Researcher: The target is the Tol-pal system-associated acyl-CoA thioesterase from Gammaproteobacteria: MGAPPEFSLPVRVYIEDTDAGGIVYYVNYLKFMERARTEYLRSFGYQHYALADEDFQFVVHSCEVRYLKPARIDDALHVTAALARIGRAGLDFVQQVRRDGELLCEGRVKVACVRASDLVPRALPTALRSAMQAAS

The starting nanobody, numbered sequentially, is: QVQLQESGGGLVQAGGSLRLSCAASGYYLDNSANGWYRQAPGKEREFVAAIIGPRNPHYADSVKGRFTISRDNAKNTVYLQMNSLKPEDTAVYYCAADNLRRSGDDYWGQGTQVTVSS

Structure prediction before any mutation:
Amino acid sequence: MGAPPEFSLPVRVYIEDTDAGGIVYYVNYLKFMERARTEYLRSFGYQHYALADEDFQFVVHSCEVRYLKPARIDDALHVTAALARIGRAGLDFVQQVRRDGELLCEGRVKVACVRASDLVPRALPTALRSAMQAAS
Amino acid sequence: QVQLQESGGGLVQAGGSLRLSCAASGYYLDNSANGWYRQAPGKEREFVAAIIGPRNPHYADSVKGRFTISRDNAKNTVYLQMNSLKPEDTAVYYCAADNLRRSGDDYWGQGTQVTVSS
Repeated sequence: MGAPPEFSLPVRVYIEDTDAGGIVYYVNYLKFMERARTEYLRSFGYQHYALADEDFQFVVHSCEVRYLKPARIDDALHVTAALARIGRAGLDFVQQVRRDGELLCEGRVKVACVRASDLVPRALPTALRSAMQAAS
Repeated sequence: QVQLQESGGGLVQAGGSLRLSCAASGYYLDNSANGWYRQAPGKEREFVAAIIGPRNPHYADSVKGRFTISRDNAKNTVYLQMNSLKPEDTAVYYCAADNLRRSGDDYWGQGTQVTVSS
């Protein structure tokens, strides 16, 4: 019972993440969210290197992002990743970028599971899907 | 031709232990996602435990702390150590291996019966 565990990745904003005004350039929020999804999947044992011989990968199908407040150079951010839906061949992520609990950016990212060899959709590995469902 | 063969099932009294084995042939388990599932009469098959990659075990809430999944790569075998067994654990237990190299086809064993009496 209770809310599902919230996965969160700490991210420090560096000068390379910002534009001339010292504010995080909007596309870099997508990079922060991608890192969070990568580490979330790693926590289930999906480590690209360790599973390099696996004939599946995740690709982004679509992404919706709302930019609410700016992040600035040297901000300490927390980037979340949570599953809103676990499908047969895809995952729907809800992600947030926060500074000291304040919501700066939120995203909804649909990822598809595909065969790595030809990028044709395939079902999620059964054990992986089961593990994700159990943790939700 | 991949085959998974479960063994180690049987009748045990509540509070007892069993160790299930799943030996694979025609397929190396060490780079795949392996799991145990169970199905009680009249119920849908449910997740019990998984081991994904080299050392990432996951468990259903109902078995956490009592069951341990492990893999012995030298024997190409996945184990499920079941301790503190309860009558509610009575089911046919199935081993599954996901063929991550071949388009998501799962391999399943034939199942082994576990019966826990009070």

Modeller: All structures and binding effects here are a model's predictions, not measurements.

Researcher: Take G53F, in the binder's CDR2. The starting design has no reliable pose, so the glycine's contacts are unknown. Does this variant bind more tightly or more loosely?

Modeller: More loosely, by prediction. It has no reliable pose either, so contacts cannot explain the difference.

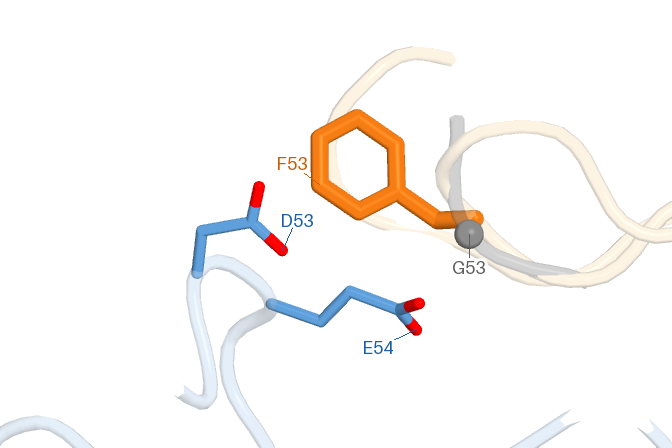
G53F near target D53 and E54, with the old binder overlaid on the new pose; old side chains are gray, new ones orange and target residues blue. Here and below, any dashes link polar atoms that lie close in one sampled model; the text goes by what most predictions agree on, which may be fewer bonds.

Researcher: CDR3's S103 likewise has no known contacts. Does S103Y enhance binding?

Modeller: Yes, in the prediction, and it becomes the running best. A credible pose emerges, with Y103 making a backbone hydrogen bond to target R88 and lying against A89 and P121. The ring may help settle the loop on these nonpolar residues.

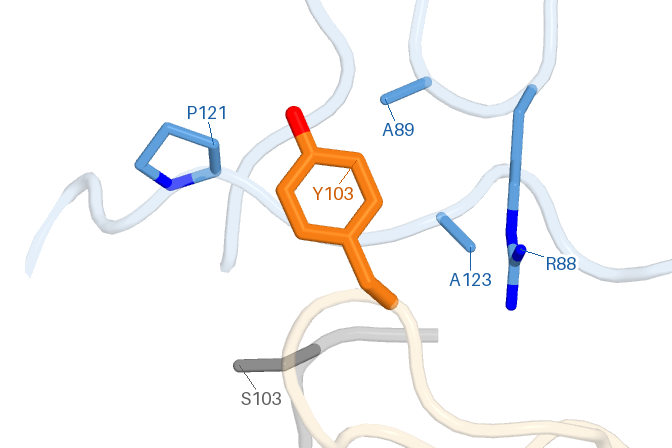
S103Y near target R88, A89 and P121, with the old binder overlaid on the new pose.

Researcher: CDR1's N34 grazes target A127, and CDR3's R102 rests on target V120 and R122. Is N34R/R102F a weaker or stronger partner?

Modeller: Weaker, the model suggests, and the pose becomes uncertain. Arginine may be too bulky beside A127, or phenylalanine may fit the loop poorly.

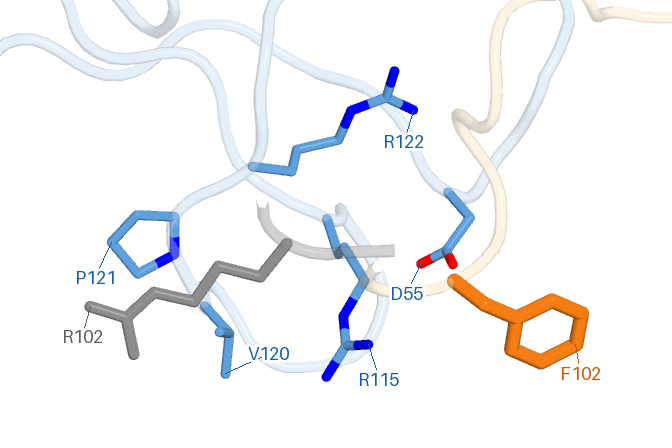
R102F overlaid on the earlier pose, near target V120 and R122.

Researcher: CDR2's N56 lies against target F44 and G45, while Y103 contacts target R88, A89 and P121. Would I regret ordering N56R/Y103D?

Modeller: Probably; predicted binding worsens, with no dependable pose. Both substitutions put charge beside largely nonpolar surfaces, so either could be responsible.

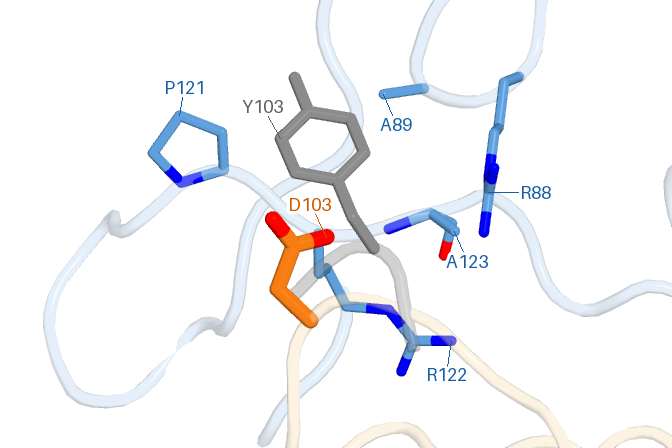
Y103D overlaid on the earlier pose, near target R88, A89 and P121.

Researcher: CDR3's L100 only brushes target D53, D55, R115 and R122. Is L100P better, worse or equivalent?

Modeller: A better binder, as computed, and the new running best. P100 packs against target D55. Leucine probably gained little among those charges, whereas compact proline may stiffen the loop.

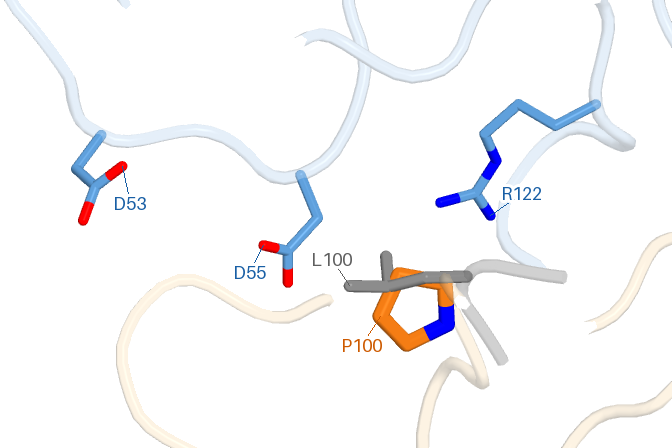
L100P near target D53, D55 and R122.

Researcher: CDR1's N31 lightly touches target D53, as CDR3's N99 does target R122. Does N31L/N99S give better affinity?

Modeller: No, poorer predicted affinity. L31 packs on target D53 and S99 still skims R122. Binder D98 no longer sits near the like-charged target D55, but binder Y103 loses its packing on target P121 and R122. That loss may matter, as may placing leucine against a carboxylate.

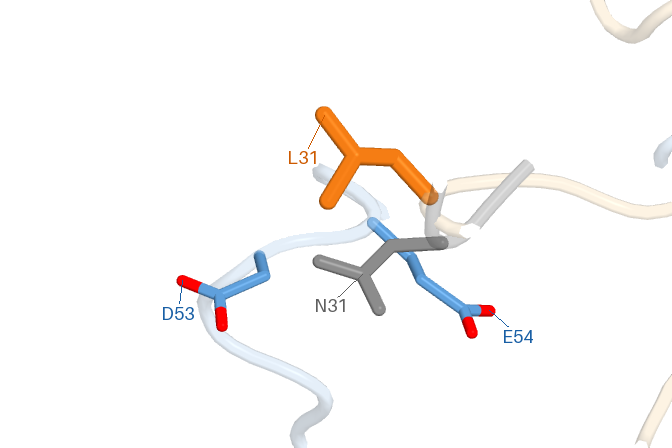
N31L near target D53 and E54.

Researcher: CDR1's A33 rests on target P125. In CDR3, R101 grazes target R115 and D106 hydrogen-bonds to target T126, including its backbone. Does A33P/R101K/D106N bind more tightly or more loosely?

Modeller: More loosely in the model, and the pose shifts. P33 adds target F56, K101 has no stable contact, and N106 touches T126 without the hydrogen bonds. Binder G53 and Y103 gain backbone bonds to target G45 and R88, but binder A50 leaves target A127, and binder N56 and H58 lose target F44. The losses presumably outweigh the gains.

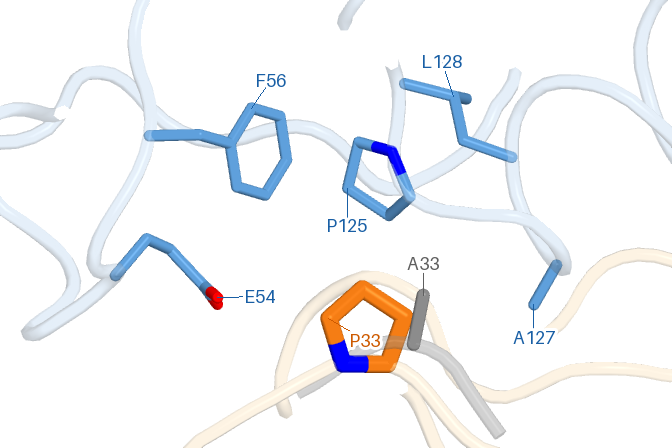
A33P near target F56 and P125.

Researcher: Back to binder N31, at the edge of target D53. Does N31K enhance binding?

Modeller: No, predicted binding is diminished. K31 only brushes target D53 and E54, forming no salt bridge. Taken with the leucine variant, this suggests the position prefers a short polar side chain.

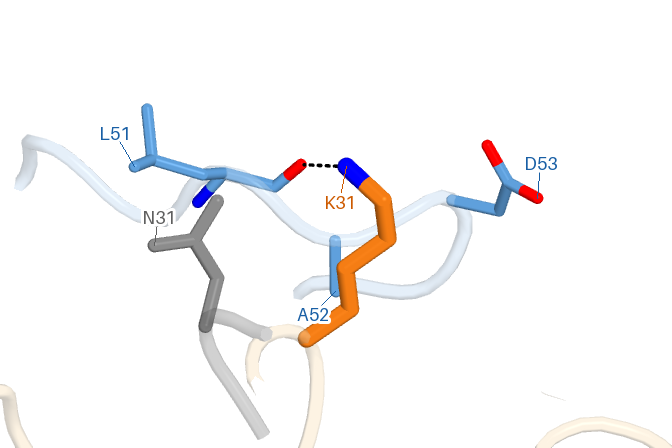
N31K near target L51, A52 and D53.

Researcher: In CDR2, R55 has no lasting contact and N56 lies on target F44 and G45. Is R55N/N56H a weaker or stronger partner?

Modeller: Stronger, it appears from the prediction, so this is now the running best. N55 also makes no lasting contact, and H56 keeps the same partners. Its ring may cover them better, though the two effects cannot be separated.

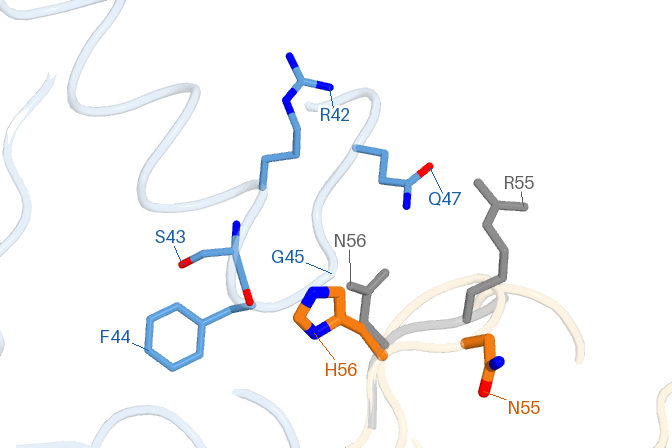
R55N/N56H near target S43, F44 and G45.

Researcher: Binder N34 grazes target A127, and CDR2's I52 packs against target F44, G45, A127 and L128. Would I regret N34T/I52L?

Modeller: Not really; predicted binding is about unchanged, and the running best stays. T34 still grazes A127. L52 trades target G45 for Y46, while binder H58 loses its hydrogen bond to target F44's backbone. These changes may cancel out.

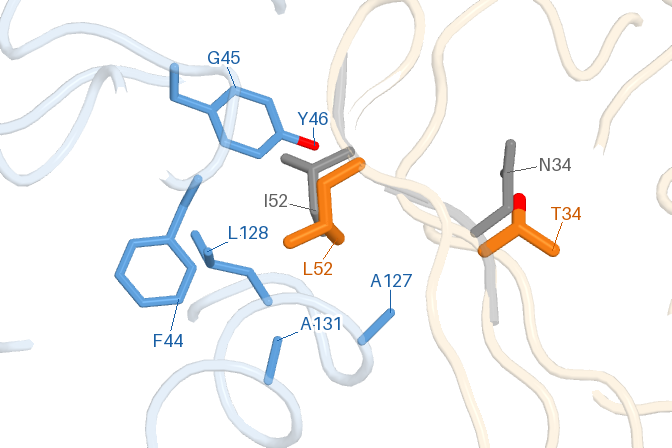
N34T/I52L near target F44, Y46, A127 and L128.

Researcher: Binder A50 sits on target A127, binder H56 covers target F44 and G45, and binder P100 now just skims target D55, R115 and R122. How do you rate A50R/H56Q/P100W?

Modeller: A far worse binder by prediction, with no trustworthy pose. Arginine and tryptophan may crowd sites that held small residues, and glutamine removes a ring. No single culprit is identifiable.

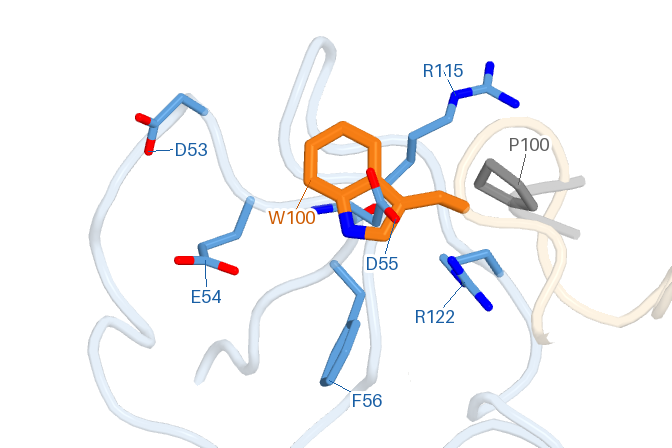
P100W overlaid on the earlier pose, near target D55, R115 and R122.

Researcher: Binder I52 contacts target F44, G45, A127 and L128, CDR2's P54 rests on target Q47, and binder Y103 no longer has a steady partner. Does I52L/P54R/Y103G give better affinity?

Modeller: Yes, better predicted affinity, making it the running best. L52 again reaches target Y46, R54 grazes G45, and G103 grazes R122 and A123. Binder G53 gains a backbone hydrogen bond to target Y46, and binder D98 escapes target D55's like charge. These may outweigh the bonds that binder H58 and D106 lose to the target backbone. Evidently the tyrosine is dispensable by this stage.

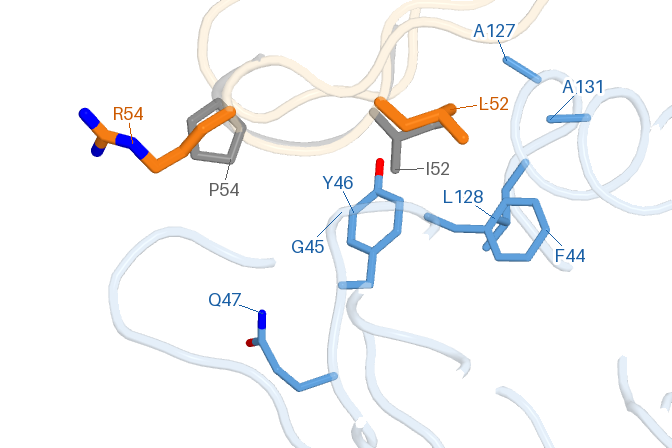
I52L/P54R near target F44, G45, Y46 and Q47.

Researcher: Binder R101 makes only glancing contact with target R115. Does R101K alone bind more tightly or more loosely?

Modeller: Neither; it is predicted to bind about as well and is not kept. K101 makes a backbone hydrogen bond to target R115, but binder D98 again approaches target D55, perhaps offsetting it.

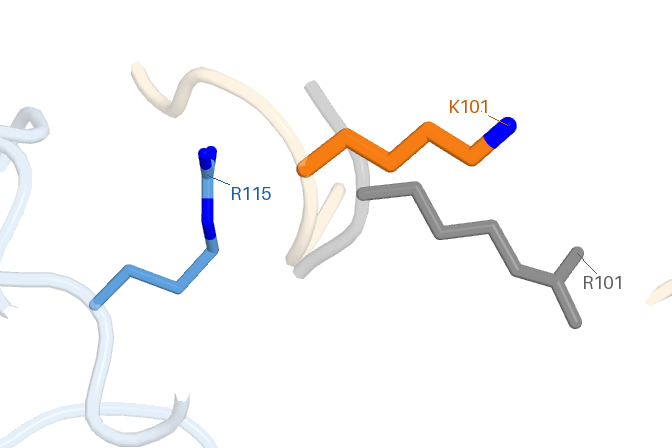
R101K beside target R115.

Researcher: Binder N34 brushes target A127, binder L52 packs on target F44, Y46, A127 and L128, and CDR2's Y59 grazes target A134. Does N34E/L52F/Y59F enhance binding?

Modeller: No, predicted binding falls sharply. E34 still brushes A127, and F59 has no stable contact. F52 adds target G45, E54 and F56 but loses A127, and binder G53's bond to target Y46 disappears. The ring may displace the loop despite touching more residues, and a charge beside A127 could also hurt.

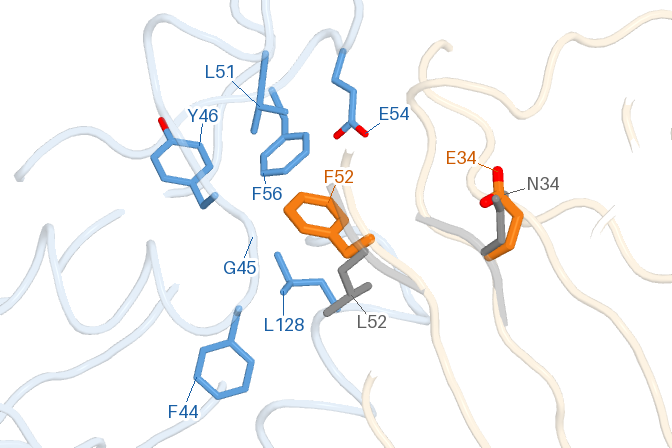
N34E/L52F near target F44, Y46, F56 and L128.

Researcher: CDR1's D30 has no steady contact, and binder N34 still grazes target A127. Is D30G/N34T a weaker or stronger partner?

Modeller: Stronger, as modelled, and it becomes the running best. G30 has no steady contact and T34 grazes A127, so contacts do not explain the gain. Glycine may relax the loop or remove repulsion from nearby target acids, but neither substitution is isolated.

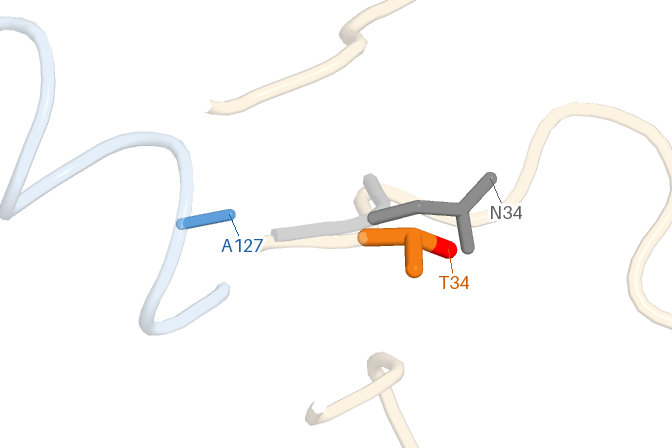
N34T beside target A127.

Researcher: Which design is best overall?

Modeller: This last one, predicted to bind far better than the start, with a confident interface. It carries D30G/N34T/I52L/P54R/R55N/N56H/L100P/Y103G: QVQLQESGGGLVQAGGSLRLSCAASGYYLGNSATGWYRQAPGKEREFVAAILGRNHPHYADSVKGRFTISRDNAKNTVYLQMNSLKPEDTAVYYCAADNPRRGGDDYWGQGTQVTVSS

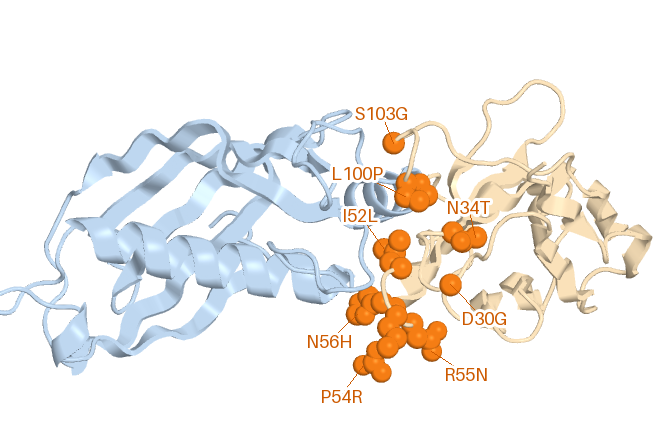
The final complex, with the target pale blue, the binder pale orange and side chains differing from the start as orange spheres.

Researcher: What does this target want from a binder?

Modeller: The predictions favor close nonpolar packing on target F44, Y46 and the helix around A127. Binder 52 suits a medium aliphatic side chain, 50 a small one, and histidines at 56 and 58 cover target F44. Binder A33 rests on target P125, while framework Y37 and F47 meet the helix at target S130. Compact proline suits binder 100.

Polar contacts surround this core, pairing binder N31 with target D53, D98 with R122, and D106 with T126. Backbone hydrogen bonds link binder G53 to target Y46, H56 to S43, and R101 to R115.

The predictions argue against lysine at binder 31 and, less certainly because those substitutions come in combinations, against bulk at 50, 52 and 100 or charge at 34 and 56. They favor keeping these polar contacts intact over simply touching more of the target.